Side-Chain Replacements in a Minibinder for a GNAT Family Acetyltransferase

The target is an acetyltransferase (GNAT) family protein from Seinonella peptonophila.

Target sequence: MRLRSVQEHPEAFIPTIEELDDQKYMEMTVRIKPTDLSWFLGAFENGELVGAMSWKREEPAKLQHKSHIYGVYVVPEARRKGIGRALLEHLISRVKKVAGVEQILLTVANSNPAKSLYLQCGFISYGYEKKSLKIGEAYVDGVLMVLFLKD

Starting binder sequence: GKEFTVKANTKSGNEATGTTKEGETIKFTIEEEEDNEKDEVELEVEVDKDGNVKPLKFRSKKDKPVEFLIAAPNKDGIKYFRFILIPIKKQ

This is the structural model for those sequences.
């Protein structure tokens, strides 16, 4: 269950109080900040947010070869303009530059047409999770997908 | 929520500041500015009750992504937010 329910709480053991009073201190702080492990990507058209995608690296040392995409959304009126692909391609390009990250994982609703986009970008399905999400009294099944970044 | 607009391109390592409607100061760092003698970026964010920052509007004169590191104070110290904001050209 570890792949889906990351039980690692938020960056609780990373310092939460940081000062911006000199450059030397800021440089040290940046090296340990939680934001070095997670990103928000936003696509803006004519000043407006039209798509978003978030990325998070696994925090435990033994899992830091793994990362996840989550929070993917493209507004309906922008879905046929390639914004989801642009976000995904840009995210993959940046993650490839992060030393030690070897995989990007995601879960996508079984009925979500974005599955074809992920397949076209090299993701493969490795599992099916019944009742992956509970929304009110209804459930949504999920497809577990992975992109291996080497070769 | 709280909103502000910032024009970013300072001499001190691409730092800029904005002010919420409640008068709180939020600092921005633009990490990929190389040569921007007049590079202006418009960023509007929403800050929720817990001090989380969400970008709402973004404009840039450049055709490439702009990365923001935002330092926002909250009750537990300073929270940092990393945003990679991508201007999409019109058709």

Every structure and effect described here is a computed prediction, and none rests on a binding measurement.

The first step puts glutamine in place of the binder's Tyr80, and the variant is predicted to bind far worse than the starting design. Tyr80 lies on the binder's seventh strand and rests against Lys33 of the target. With glutamine, no reliable bound arrangement emerges, so there are no new contacts to compare. A plausible inference is that the broad aromatic ring supplies packing that a slimmer, polar side chain cannot. The starting design remains the current lead.

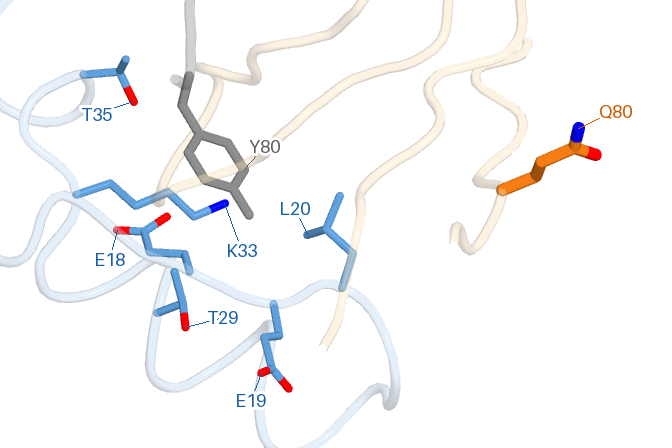
Glutamine in place of Tyr80, overlaid on the earlier design's pose near target Lys33 and Thr35, with the old side chain gray, the new one orange and target residues blue. Throughout, dashed lines are the polar contacts of just the one model drawn; the text goes by what most predictions agree on, which may be fewer bonds.

The second step puts tryptophan in place of Ile88, in the loop after the seventh strand. This design is predicted to bind better. The isoleucine lies against target Ala43 and Phe44 and forms a backbone hydrogen bond with Phe44. Tryptophan keeps that bond but packs against Glu45, Gly82, Ile83 and Ala86 of the target. Glycine and alanine leave room for a large ring, which probably explains the gain. The binder also shifts, so that its Ile84 loses touch with target Arg94 and its Arg82 comes close to that like charge. The Trp88 design becomes the current lead.

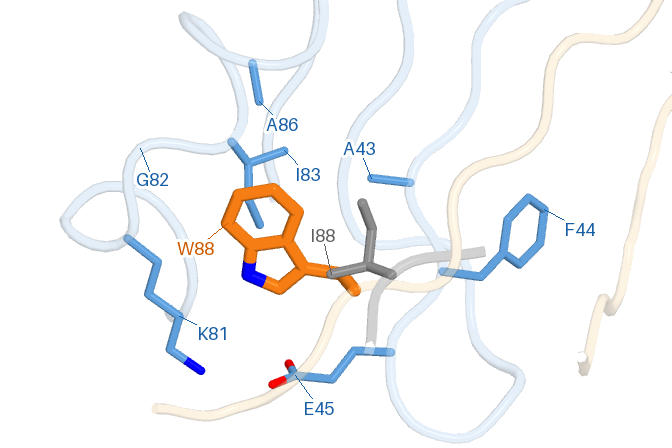
Tryptophan in place of Ile88, with target Ala43, Phe44, Glu45, Gly82, Ile83 and Ala86.

Next come lysine in place of Arg82 and histidine in place of Phe83, both on the seventh strand. The pair is predicted to bind worse than the current lead. Lys82 retains the arginine's backbone hydrogen bonds to target Ser38 and Phe40, its packing on Trp39 and its proximity to Arg94, and it adds contact with Thr35. His83 still meets target Phe40, but with a smaller, more polar ring, which may suit that hydrophobic partner less well. The pose moves too, and the loss cannot be assigned to either replacement. Neither is kept.

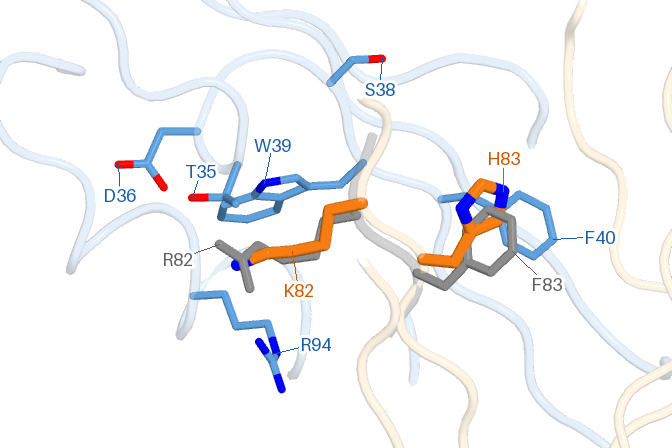
Lysine in place of Arg82 and histidine in place of Phe83, with target Thr35, Ser38, Trp39, Phe40 and Arg94.

With tyrosine in place of Arg59 on the fifth strand and glutamate in place of Phe81 on the seventh, the binder is predicted to bind better. Arg59 hydrogen-bonds to the backbone of target Asn46 and touches Gly47, whereas Tyr59 has no persistent partner on the target. Position 81 goes the other way: phenylalanine only grazes target Ser38, but in the shifted pose glutamate packs against Ser38 and Trp39. A flexible polar side chain may fit there more easily than a rigid ring, although the two replacements are not tested separately. Both enter the current lead.

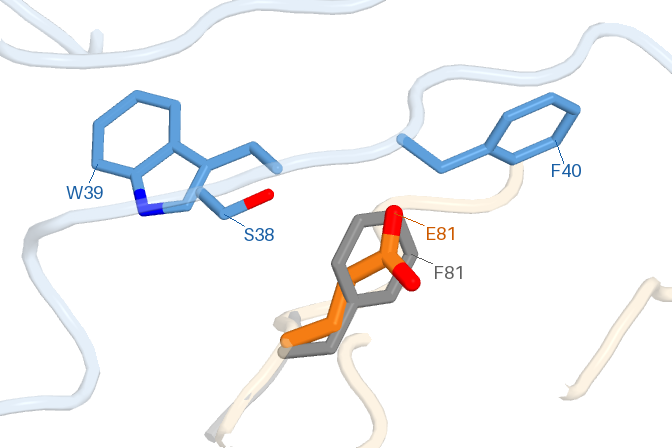
Glutamate in place of Phe81, with target Ser38, Trp39 and Phe40.

The fifth step combines tyrosine in place of Phe58, on the fifth strand, with isoleucine in place of Trp88. The result is predicted to bind far worse. Tyr58 keeps the phenylalanine's packing on target Phe44 and its backbone hydrogen bond to Gly47. Ile88 returns to target Ala43 and Phe44, giving up the tryptophan's reach to Glu45, Gly82, Ile83 and Ala86. As the binder shifts, its Pro55 leaves target Phe44 and its Glu81 leaves Trp39, though its Ile84 regains Arg94. The added hydroxyl, the lost indole ring or both could be responsible, and the current lead stands.

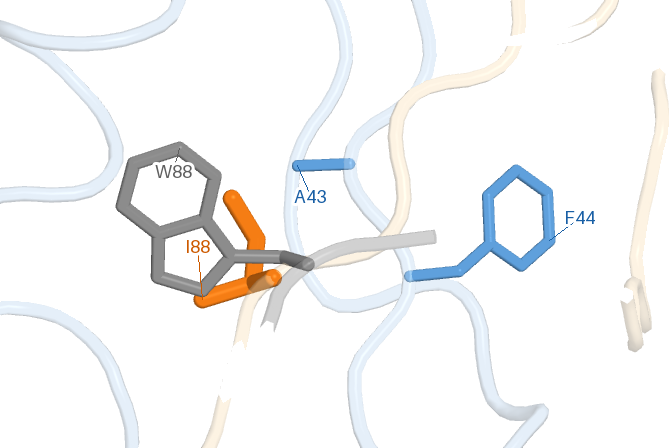
Isoleucine in place of Trp88, with the old binder overlaid on the new pose beside target Ala43 and Phe44.

On the sixth strand, tryptophan in place of Glu67 and tyrosine in place of Leu69 give a design predicted to bind far worse. Glu67 forms a salt bridge with target Arg94, while tryptophan can lie against the arginine but offers no opposite charge. Tyr69 contacts target Thr35, as the leucine does. The pose changes, again parting the binder's Pro55 from target Phe44 and its Glu81 from Trp39. The broken salt bridge is a likely contributor, but the bulk of two new rings may matter too. The pair is set aside.

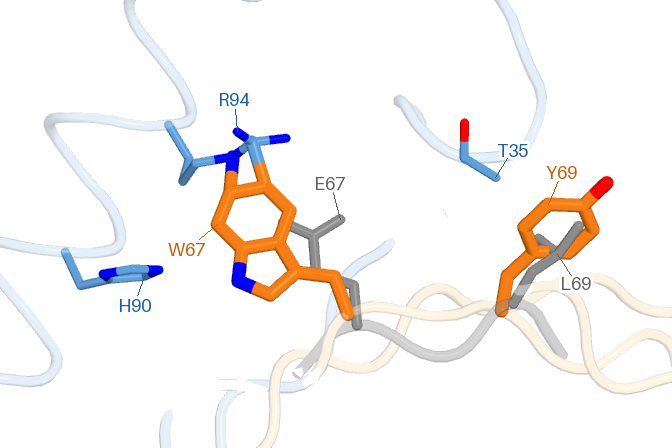
Tryptophan in place of Glu67 and tyrosine in place of Leu69, with target Thr35, His90 and Arg94.

The seventh step introduces histidine in place of Lys57, on the fifth strand, and aspartate in place of Lys90, near the C terminus. It is predicted to bind about as well as the current lead. The salt bridge from Lys57 to target Glu48 becomes a hydrogen bond. Asp90 forms a salt bridge with target Lys81, which the lysine only brushes, but also approaches the negative Glu45. These gains and losses may cancel, or each may be small. Both lysines stay.

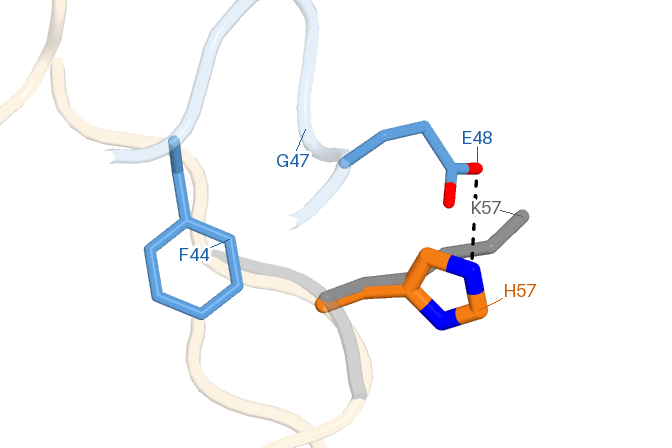
Histidine in place of Lys57, with target Phe44, Gly47 and Glu48.

Isoleucine in place of Trp88, now accompanied by proline in place of Lys89, leaves predicted binding about the same. Ile88 packs against target Ala43, Phe44 and Glu45 and keeps the backbone bond to Phe44, but no longer reaches Gly82, Ile83 or Ala86. Neither residue at position 89 holds a contact with the target. Tryptophan is thus not indispensable, and suspicion for the loss in the fifth step moves toward Tyr58. That inference is tentative, because proline may stiffen the loop and compensate for the smaller side chain. The current lead retains Trp88 and Lys89.

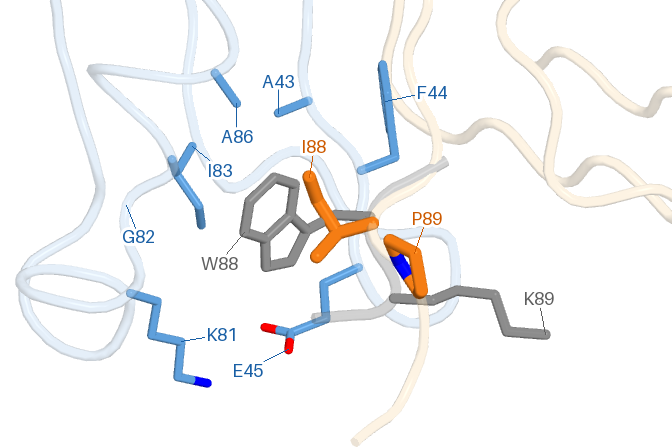
Isoleucine in place of Trp88 and proline in place of Lys89, with target Ala43, Phe44, Glu45, Gly82, Ile83 and Ala86.

The ninth step puts lysine in place of Leu56 on the fifth strand, and predicted binding is essentially unchanged. Leucine only skims target Phe44, Gly47 and Leu49, and lysine skims Phe44 and Gly47. So marginal a position can apparently take either a hydrophobic or a charged side chain. The replacement is not carried forward.

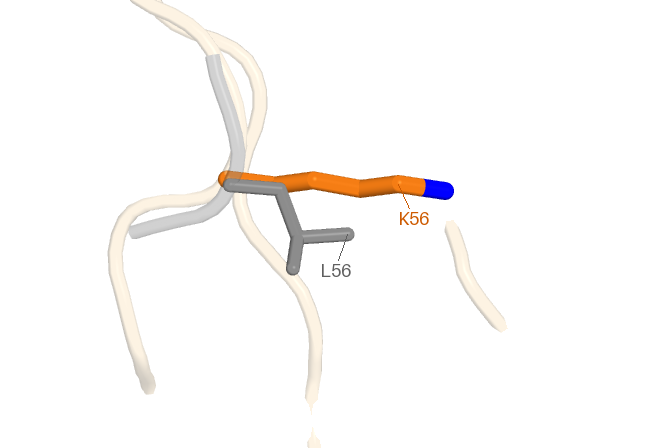
Lysine in place of Leu56, with no target residue near enough to be drawn.

Valine in place of Thr20, on the second strand, and lysine in place of Glu46, on the fourth, yield a design predicted to bind better. Neither position has a lasting contact with the target before or after, although the binder's Ile84 recovers its packing on target Arg94. The contacts offer no direct explanation, and an effect through the binder's own fold or charge is only a possibility. Both replacements join the current lead.

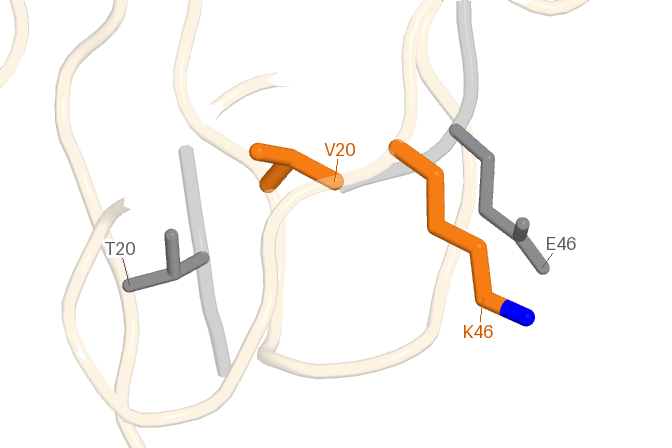
Valine in place of Thr20 and lysine in place of Glu46, with no target residue near enough to be drawn.

The eleventh step brings glutamate in place of Gly1 at the N terminus, threonine in place of Asn9 on the first strand, and isoleucine in place of Val45 on the fourth. Together they are predicted to bind better. None of these residues, old or new, steadily touches the target, so the interface does not account for the gain. Threonine generally suits a strand better than asparagine, which might steady the fold, but no single replacement can be credited. All three are kept.

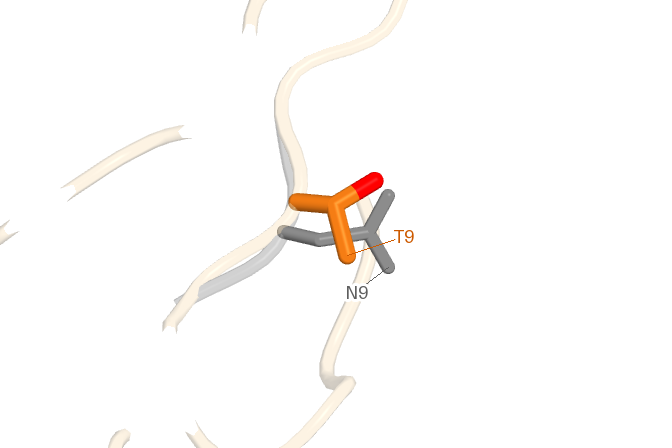
Threonine in place of Asn9, with no target residue near enough to be drawn.

With methionine in place of Pro55, on the fifth strand, and lysine in place of Glu81, the design is predicted to bind worse. The compact proline ring lies against both Phe40 and Phe44 of the target, while methionine keeps only Phe44. Lys81 preserves the glutamate's packing on target Ser38 and Trp39 and extends to Phe40, but reverses the charge. Either the loss of proline's fit or the charge reversal could explain the outcome. The current lead is unchanged.

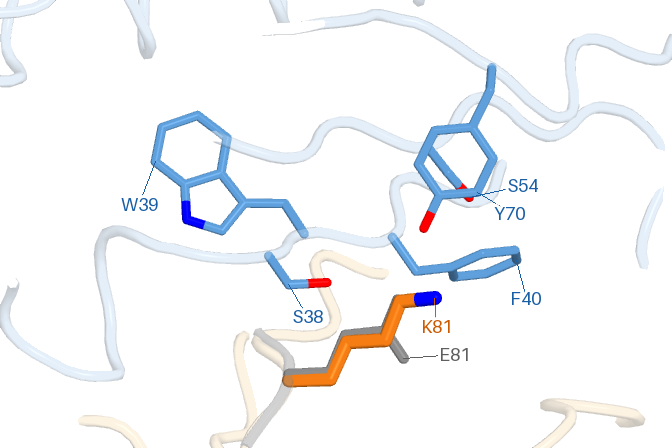
Lysine in place of Glu81, with target Ser38, Trp39, Phe40, Ser54 and Tyr70.

The next step pairs glutamine in place of Glu67 with tryptophan in place of Glu81, and this variant is predicted to bind worse. Gln67 reduces the salt bridge with target Arg94 to a hydrogen bond. Trp81 makes only glancing contact with target Ser38 and none with Trp39, much like the original phenylalanine. The binder's Ile84 also loses target Trp39, and its Ile86 loses His90. The result is consistent with a preference for negative charge at 67 and against large rings at 81, without isolating either. Both glutamates remain.

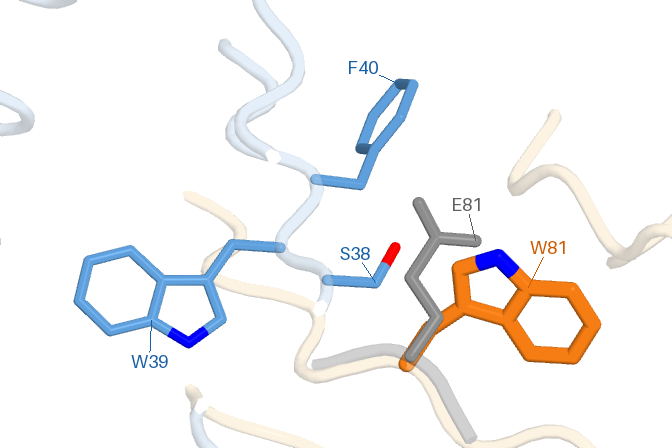
Tryptophan in place of Glu81, with target Ser38, Trp39 and Phe40.

Lysine in place of Phe83, made alone, is predicted to bind worse. The phenylalanine packs against target Phe40, which lysine scarcely reaches, and the binder's Pro55 also slips off target Phe44. Taken with the histidine variant of the third step, this suggests that Phe40 is best met by a nonpolar ring. The current lead keeps Phe83.

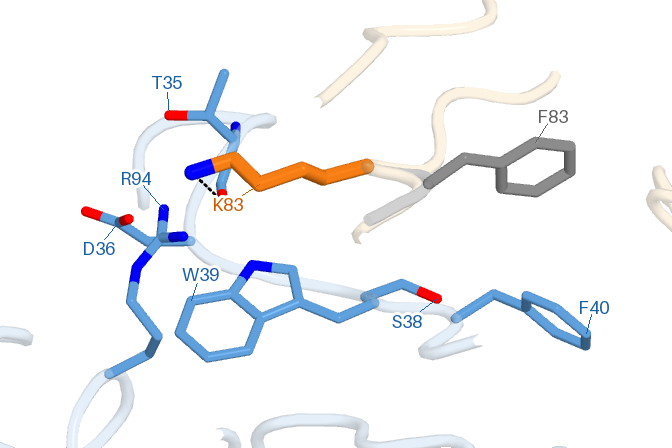
Lysine in place of Phe83, with target Ser38, Trp39 and Phe40 among the surrounding residues.

The fifteenth step places tryptophan in the position of Arg82, and the design is predicted to bind worse. In the current lead, the arginine hydrogen-bonds to target Thr35, including its backbone, and pairs its own backbone with Ser38 and Phe40. Tryptophan still packs on Thr35 and Trp39 and keeps the bond to Phe40, but the bonds to Thr35 and Ser38 disappear. The binder shifts toward target Ile17, Leu20 and Tyr25, while its Leu69, Tyr80 and Glu81 lose Thr35, Pro34 and Ser38, respectively. Arginine's hydrogen bonding seems to outweigh any repulsion from target Arg94, and Arg82 stays.

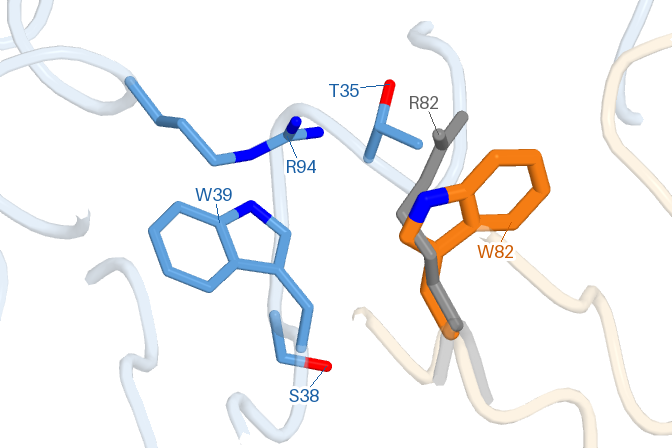
Tryptophan in place of Arg82, with the old binder overlaid on the new pose beside target Thr35, Ser38, Trp39 and Arg94.

The best design overall is the one from the eleventh step, carrying Glu1, Thr9, Val20, Ile45, Lys46, Tyr59, Glu81 and Trp88. It is predicted to bind far better than the starting design, and its interface is modelled with confidence.

Final binder sequence: EKEFTVKATTKSGNEATGTVKEGETIKFTIEEEEDNEKDEVELEIKVDKDGNVKPLKFYSKKDKPVEFLIAAPNKDGIKYERFILIPWKKQ

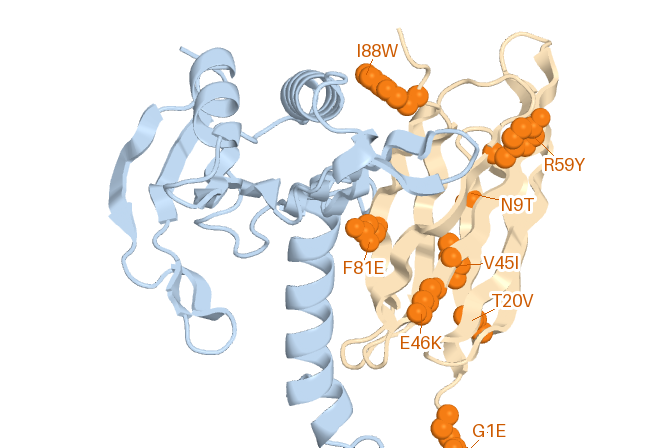
The whole final complex, with the target pale blue, the binder pale orange and the side chains that differ from the start as orange spheres.

For this target, the predictions favor a binder that extends the target's β-sheet, with the backbone of binder residues 82, 84, 86 and 88 bonded along the strand from Ser38 to Phe44. Nonpolar side chains cover this pairing. The binder's Pro55, Phe58, Phe83 and Leu85 pack on target Phe40 and Phe44, while its Ile84 meets Trp39, Leu41 and Arg94 and its Ile86 meets His90. The isoleucines and Leu85 are never varied, so their importance is inferred from contacts alone. At one end, the predictions favor tyrosine at binder position 80, finally resting on target Pro34, and arginine at 82, bonded to Thr35. At the other, they favor tryptophan at 88 against target Gly82, Ile83 and Ala86, though isoleucine followed by proline does about as well. Glutamate at binder position 67, opposite target Arg94, and at 81, beside Ser38 and Trp39, is favored on the evidence of paired replacements, while positions 56, 57 and 90 appear more tolerant.

The predictions most clearly disfavor glutamine at binder position 80, tryptophan at 82 and lysine at 83. With less certainty, they argue against a hydroxyl on Phe58, methionine at 55, a large ring at 81 and removal of the charge at 67. They also favor attention to positions away from the target, where some gains arise that the contacts do not explain.